The target was human Neuralized-like protein 4 (NEURL4).

Target sequence: TLEFLENHGKNILLSNGNRTATRVASYNQGIVVINQPLVPQLLVQVRIDFLNRQWTSSLVLGVITCAPERLNFPASACALKRAAWLLRGRGVFHNGLKICEKFGPNLDTCPEGTILGLRLDSSGGLHLHVNGVDQGVAVPDVPQPCHALVDLYGQCEQVTIVNP

Starting minibinder sequence: SKYRVTIEVEGDPEALKRVALMLRWIAEKLGLKVEIEVKDGKLRITIEGLSEELAKELAEYLKLLAEDWGLKVEVKIEES

Predicted starting complex, target first:
């Protein structure tokens, strides 16, 4: 069963059998990681439950390729300079460098109820799904093993893991 | 003014191929002019037309990436 790991950002409260993550303070310290590594045929999906439009930026979605159980998370995912492939706004980032200016929809404008998914294809390509629709390959060759990561940043205050 | 980053990387041939493919992909997505040469087991990559800020970021990124894959790397930034 997919769950968020107990090792997470300081402002996160896990609930619903560790399938729901809520950021309960501030705008950051909201990184959560899915407990199982991505493998081909595994689609990890989260639903945006709560947004606070007071902030201009929203959640970051992506993968980390280092072991997550004892990792010290920074205040935000975009501060990860190693082992991280991230989708933020319309951009794709690897280890802090924006490597693609526009991919898929703008995550900063996704409304509550949006279901965002990640999966690897057979070539190691990372795909984004939005409300069940494959947006294509965001990153062509992600090292395995890797784990899906969500940073409940800014606007995003709650997400829930949902089944495909 | 514009800047140029030159990187020389050497090591395992398969790792060099992956670095080259990744850099071509990045260059295409960012609209950057990149030249890649393979000679005597070394990969030389030259990226042109960079702002100073992007040149510094790209140089740091490439250095760390090469080191993570066990490759020897030398990086140079020049105003061009």
């Amino acid at each position: 069963t997919l769950e968020f790991l107990e090792n997470h950002g300081k402002n996160i409260l896990l609930s619903n059998g560790n399938r729901t993550a809520t950021r309960v303070a501030s705008y950051n310290q909201g990184i959560v990681v899915i407990n199982q590594p991505l493998v081909p045929q595994l689609l990890v999906q989260v639903r945006i439950d709560f947004l606070n439009r007071q902030w201009t930026s929203s959640l970051v979605l992506g993968v980390i390729t280092c072991a997550p159980e004892r990792l010290n998370f920074p205040a935000s995912a975009c501060a990860l300079k190693r082992a991280a492939w991230l989708l933020r706004g319309r951009g794709v980032f690897h280890n802090g460098l924006k490597i693609c200016e526009k991919f898929g929809p703008n995550l900063d404008t996704c409304p509550e109820g949006t279901i965002l998914g990640l999966r690897l294809d057979s070539s190691g390509g990372l795909h984004l799904h939005v409300n069940g629709v494959d947006q294509g390959v965001a990153v062509p060759d992600v090292p395995q093993p890797c784990h899906a990561l969500v940073d409940l940043y800014g606007q995003c205050e709650q997400v829930t893991i949902v089944n495909p | 003014s514009k800047y140029r980053v030159t990187i020389e990387v050497e090591g395992d041939p398969e790792a060099l191929k992956r670095v080259a493919l990744m850099l071509r992909w990045i260059a295409e997505k960012l609209g950057l002019k990149v030249e890649i040469e393979v000679k005597d087991g070394k990969l030389r990559i030259t990226i042109e037309g960079l702002s100073e800020e992007l040149a510094k970021e790209l140089a740091e990124y490439l250095k760390l990436l090469a080191e993570d894959w066990g490759l020897k790397v030398e990086v140079k930034i020049e105003e061009s």

All structures and outcomes described here were computed rather than measured, and real binding may differ.

The first step combined L23I in the binder's first helix with W69F in its second. Neither Leu23 nor Trp69 had been in consistent contact with the target. In the prediction, the pair seemed unfavorable to binding, and the starting sequence remained the working design. The variant could not be placed reliably on the target, so contacts offered no explanation and neither swap could be singled out.

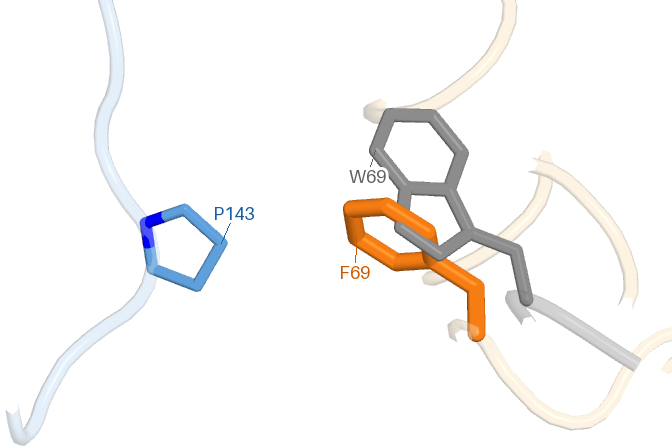
The W69F swap near target Pro143, with the old side chain in gray, the new one in orange and the target in blue. Throughout, dashed lines are the polar contacts of just the one model drawn; some don't hold up in repeat predictions, and the text doesn't count them.

The second step paired M22L with L23I in the first helix, where Met22 lay against target Trp85 and Leu23 had no regular partner. The binder was now predicted to bind slightly more readily, and both swaps were kept. Leu22 still met Trp85, Ile23 stayed out of the interface, and binder Arg18 gained a contact with target Pro143. Leucine, less flexible than methionine, may have settled more easily against the indole ring, although its effect was not separated from that of Ile23.

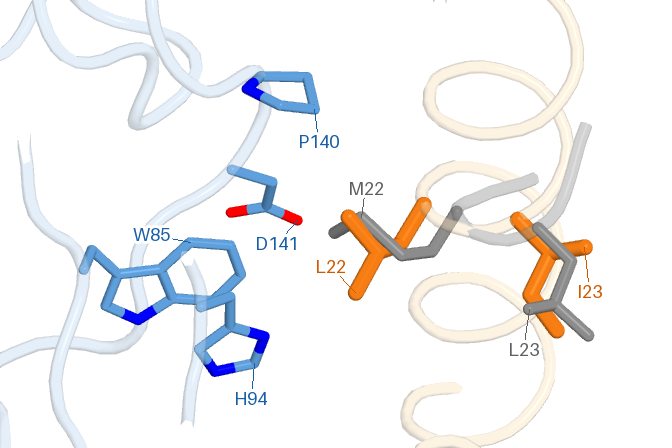
The M22L and L23I swaps with target Trp85, His94, Pro140 and Asp141.

The third step introduced L22M and I26F at first-helix positions that rested on target Trp85 and Ile99, respectively. Grafting them onto the working design greatly loosened its modelled grip, and they were dropped. No dependable binding arrangement emerged. Since methionine had already been accommodated at position 22, suspicion fell mainly on Phe26, whose ring may have been too bulky beside Ile99.

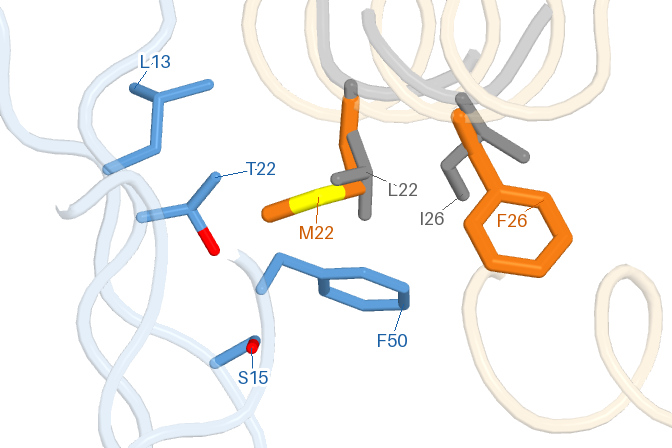
The L22M and I26F swaps, with the binders superimposed and target Leu13, Ser15, Thr22 and Phe50 drawn.

The fourth step tried L22M with K29R, also in the first helix. Leu22 had touched target Trp85, and Lys29 target Cys100. Relative to the working design, the pair was predicted to disfavor complex formation slightly and was not retained. Arg29 kept the Cys100 contact and Met22 reached target Pro140 and Asp141 as well as Trp85, but binder Arg18 lost target Pro143. Methionine's wider reach thus brought no evident benefit, consistent with a mild preference for leucine.

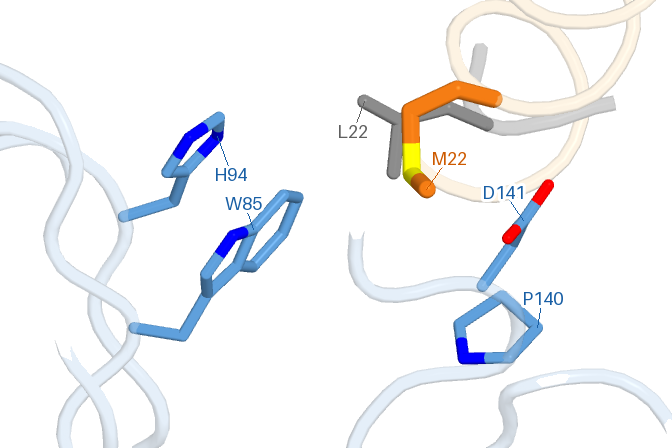
The L22M swap with target Trp85, His94, Pro140 and Asp141.

The fifth step made the single swap R18Y in the first helix. Arg18 had formed a salt bridge with Asp141 and leaned on Pro143, both in a target loop. The edited binder was expected to bind slightly more strongly and became the working design. Tyr18 hydrogen-bonded to the backbone of Asp141 and lay against both loop residues. A flat ring tipped with a hydroxyl apparently suited this loop a little better than a flexible, charged chain.

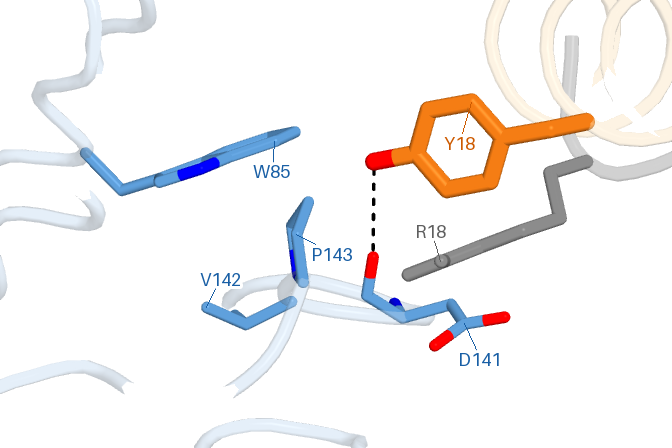
The R18Y swap with target Trp85, Asp141, Val142 and Pro143.

The sixth step changed the first helix by Y18R, W25F and I26R. Tyr18 had engaged target Asp141 and Pro143, Trp25 had covered target Pro140, and Ile26 had met target Ile99. Placed in the working design, the set appeared highly unfavorable to predicted binding and was discarded. The position of the variant on the target was uncertain. Arginine at 18 had been only slightly inferior before, so the likelier causes were a smaller ring at 25 or a charge facing the nonpolar Ile99.

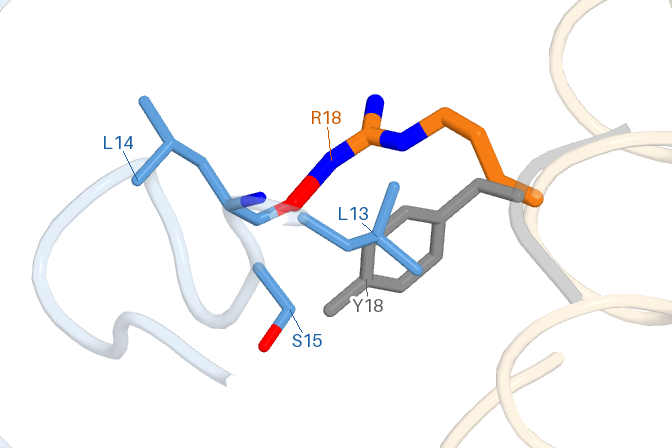
The Y18R swap, with the binders superimposed and target Leu13, Leu14 and Ser15 drawn.

The seventh step brought W25L and L30Q into the first helix, replacing side chains that touched target Pro140 and Ile99, respectively. The binder was now computed to bind far less readily, and the working design stood. No trustworthy complex was obtained. Removing the broad indole from the proline, or offering a polar amide to the isoleucine, could each have eroded hydrophobic packing, but the two were not tested apart.

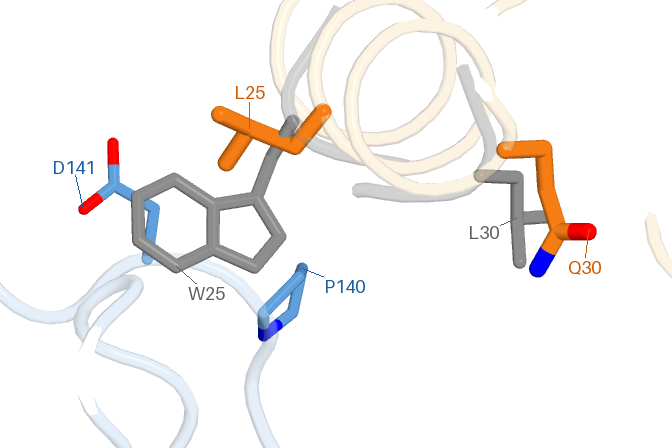
The W25L and L30Q swaps, with the binders superimposed and target Pro140 and Asp141 drawn.

The eighth step combined L21R in the first helix with L58M and W69Y in the second. Leu21 had lacked a stable target contact, while Leu58 only grazed target Leu97 and Trp69 only grazed target Pro143. Adding these swaps improved the predicted grip, and all were carried forward. Arg21 formed a salt bridge with target Asp141, restoring a charge pairing given up at position 18. Met58 sat more fully against Leu97, whereas Tyr69 remained at the fringe of Pro143. The salt bridge and closer packing plausibly accounted for the gain, in unknown shares.

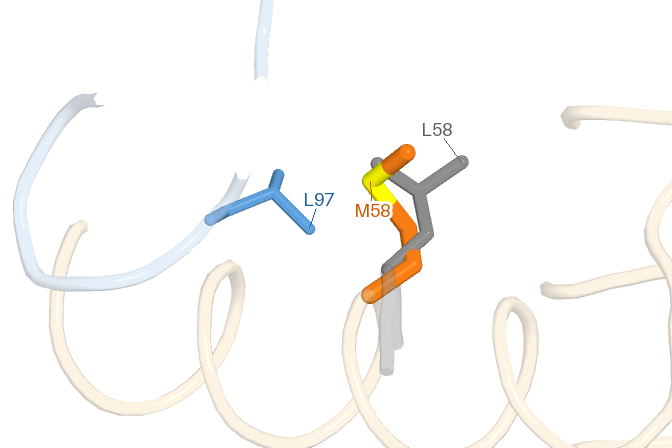
The L58M swap with target Leu97.

The ninth step made E14R and L30M in the first helix and D68E and Y69W in the second. Glu14 had no lasting partner, Leu30 touched target Ile99, Asp68 formed a salt bridge with target Arg82, and Tyr69 brushed target Pro143. In the model, the combination seemed to favor complex formation, and it was adopted.

In place of the salt bridge, Glu68 lay along target Arg82 and Ala83 and hydrogen-bonded to the Ala83 backbone and to target Asn95. Trp69 rested on Pro143, Met30 kept Ile99, and Arg14 remained unengaged, while binder Glu57 gained a contact with target Leu97. Glutamate's extra methylene probably brought its carboxylate within reach of donors in both target loops, though this step did not isolate that contribution.

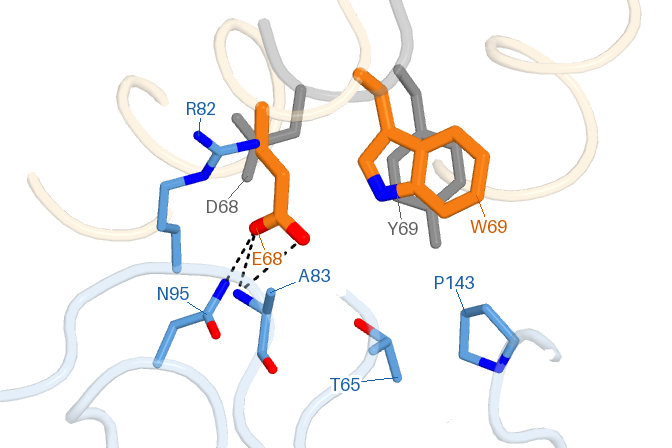
The D68E and Y69W swaps with target Thr65, Arg82, Ala83, Asn95 and Pro143.

The tenth step joined R14E in the first helix to L54M in the second. Arg14 had made no persistent contact, and Leu54 had just skimmed target Leu97. So edited, the binder was expected to bind about as strongly as before, and the swaps were not kept. Glu14 and Met54 were as peripheral as their predecessors, which may explain the indifference. A new contact between binder Trp25 and target Val139 brought no apparent advantage.

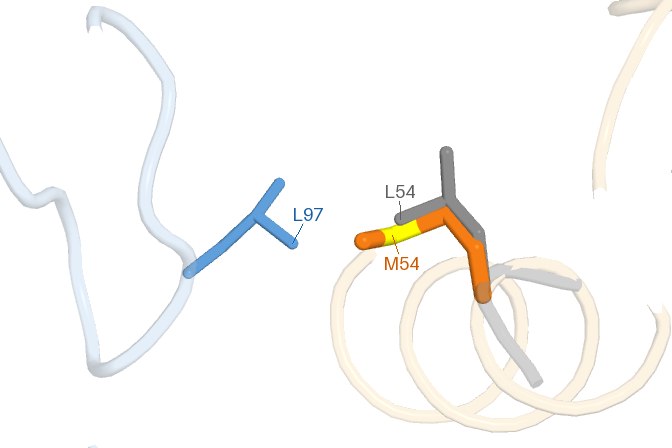
The L54M swap with target Leu97.

The eleventh step altered both helices through R21E, L22E, I26F, M58L and E68W. The old residues had engaged, in order, target Asp141, Trp85, Ile99, Leu97 and the site formed by Arg82, Ala83 and Asn95. Together the swaps were predicted to be very unfavorable to binding and were rejected. The model found no convincing placement. Possible causes included repulsion between Glu21 and Asp141, a charge against Trp85, crowding at Ile99 and loss of the Glu68 hydrogen bonds.

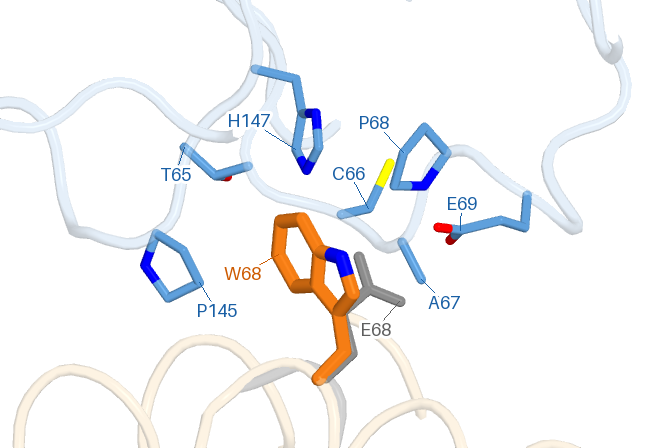
The E68W swap, with the binders superimposed and target Thr65 to Glu69, Pro145 and His147 drawn.

The twelfth step comprised I26M and M30K in the first helix and Y61V in the second. Ile26 and Met30 had shared target Ile99, while Tyr61 had hydrogen-bonded to target His94 and spread across His94, Asn95 and Leu97. The binder was now modelled as binding much less readily, and the swaps were set aside. Its docking was too uncertain to assign contacts. Valine could supply neither tyrosine's reach nor its hydroxyl, and lysine put a charge at a nonpolar site, so either might have contributed, as might Met26.

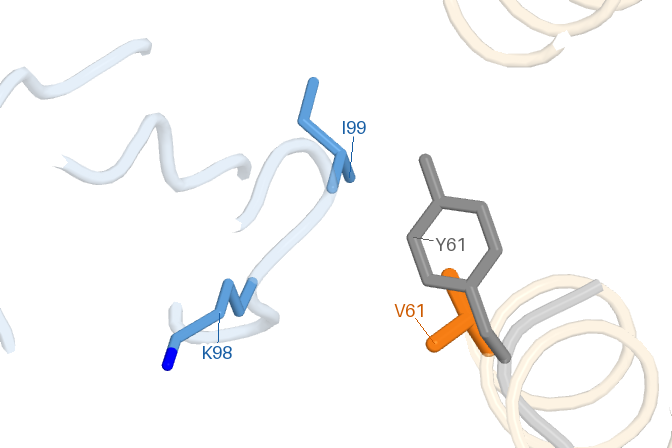
The Y61V swap, with the binders superimposed and target Lys98 and Ile99 drawn.

The thirteenth step introduced R14E in the first helix, G31R in a loop, V34L and I47L in the second and third strands, and K63E in the second helix. None of the old residues had consistently touched the target. Grafted onto the working design, the set tightened its computed grip and was retained. The new residues also stayed out of the interface, but binder Trp25 gained a contact with target Trp85, and binder Lys29 with target Ile99. The swaps may have adjusted how the fold presented the first helix; their own contacts did not explain the gain.

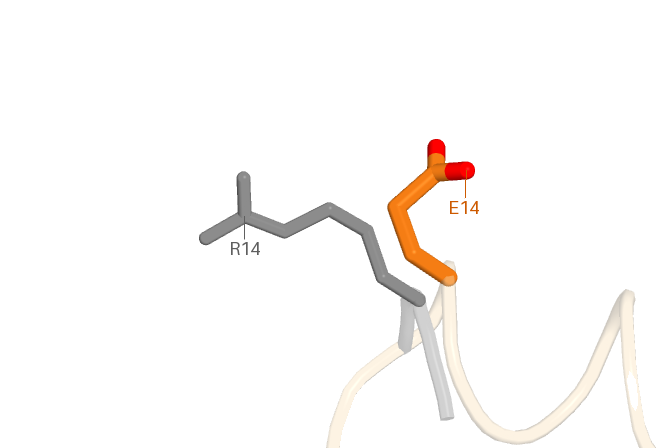
The R14E swap, with no target residue near enough to be drawn.

The fourteenth step made K56E in the second helix, E79L in the fourth strand and S80E at the binder's C-terminus, all positions without a regular target partner. Predicted complex formation seemed essentially unaffected, and the working design was left as it was. Binder Met30 picked up target Leu97, but the new side chains engaged nothing on the target, which probably limited their influence.

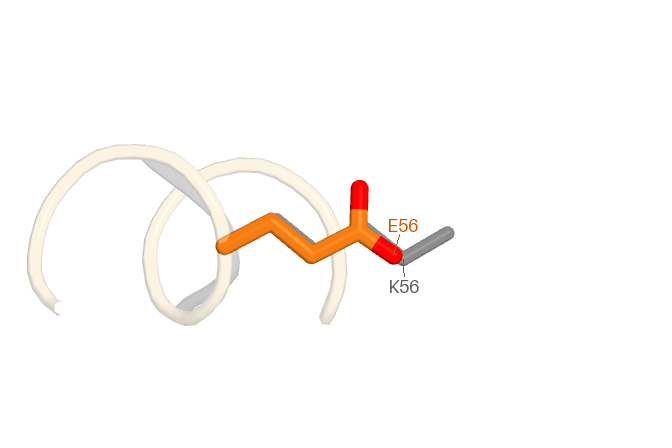
The K56E swap, with no target residue within drawing range.

The fifteenth step tested E68L alone in the second helix, where Glu68 had lain against target Arg82 and Ala83 and hydrogen-bonded to the Ala83 backbone and target Asn95. With this swap the binder was expected to bind far less strongly, so glutamate stayed. Leu68 touched only Ala83, and the hydrogen bonds were gone. Because nothing else had been swapped, the result suggested that this site needed a polar, probably acidic, partner, as both aspartate and glutamate had been.

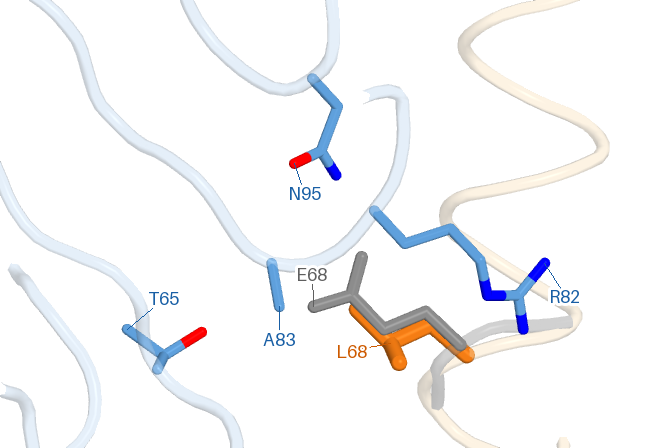
The E68L swap with target Thr65, Arg82, Ala83 and Asn95.

The sixteenth step combined K33E in the second strand, E79V in the fourth and S80K at the C-terminus, replacing residues that had no sustained contact with the target. These swaps appeared inconsequential for predicted binding and were not carried forward. The replacements likewise lay outside the interface. Binder Met30 lost its contact with target Ile99 at no clear cost, perhaps because neighboring binder residues still covered that side chain.

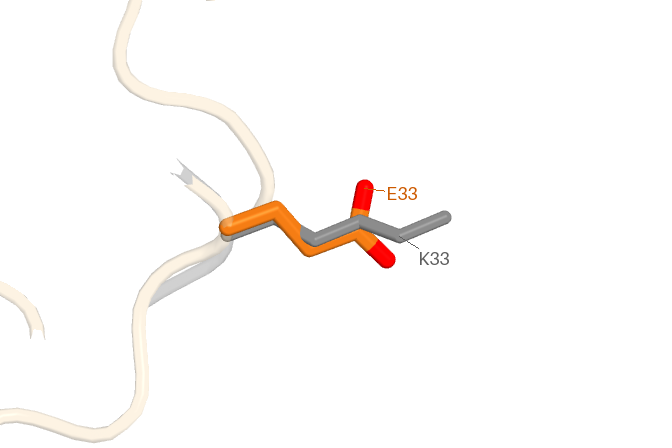
The K33E swap, with no target residue close enough to be shown.

The best design overall was the one from the thirteenth step, which had a confidently modelled interface and was predicted to bind far better than the starting sequence.

Final sequence: SKYRVTIEVEGDPEALKYVARLIRWIAEKMRLKLEIEVKDGKLRITLEGLSEELAKEMAEYLELLAEEWGLKVEVKIEES

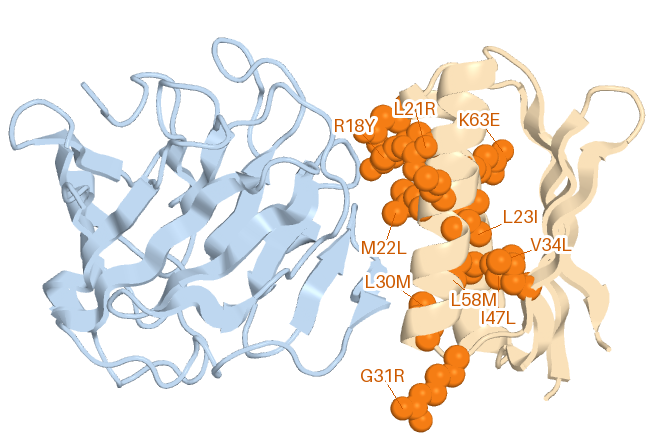
The whole final complex, with the target in pale blue, the binder in pale orange and side chains that differ from the start as orange spheres.

Taken together, the predictions favored two binder helices laying hydrophobic side chains over the target's strand residues Trp85, Leu97 and Ile99. On the first helix, Leu22 met Trp85, the large ring of Trp25 spanned Trp85, Ile99 and target Pro140, and Ile26, Lys29 and Met30 gathered around Ile99. On the second, Met58 and Tyr61 covered Leu97 alongside Glu57, with the tyrosine also hydrogen-bonding to target His94. At the target's loops, the favored binder residues were Tyr18 for the Asp141 backbone, a positive Arg21 for its carboxylate, Trp69 for Pro143 and, most clearly, a hydrogen-bonding Glu68 for Ala83 and Asn95.

The predictions argued most directly against a nonpolar replacement for binder Glu68. On the weaker evidence of combined swaps, they also disfavored acidic residues at binder positions 21 and 22, smaller side chains at 25 and 61, phenylalanine or arginine at 26, polar or charged residues at 30, and phenylalanine at 69.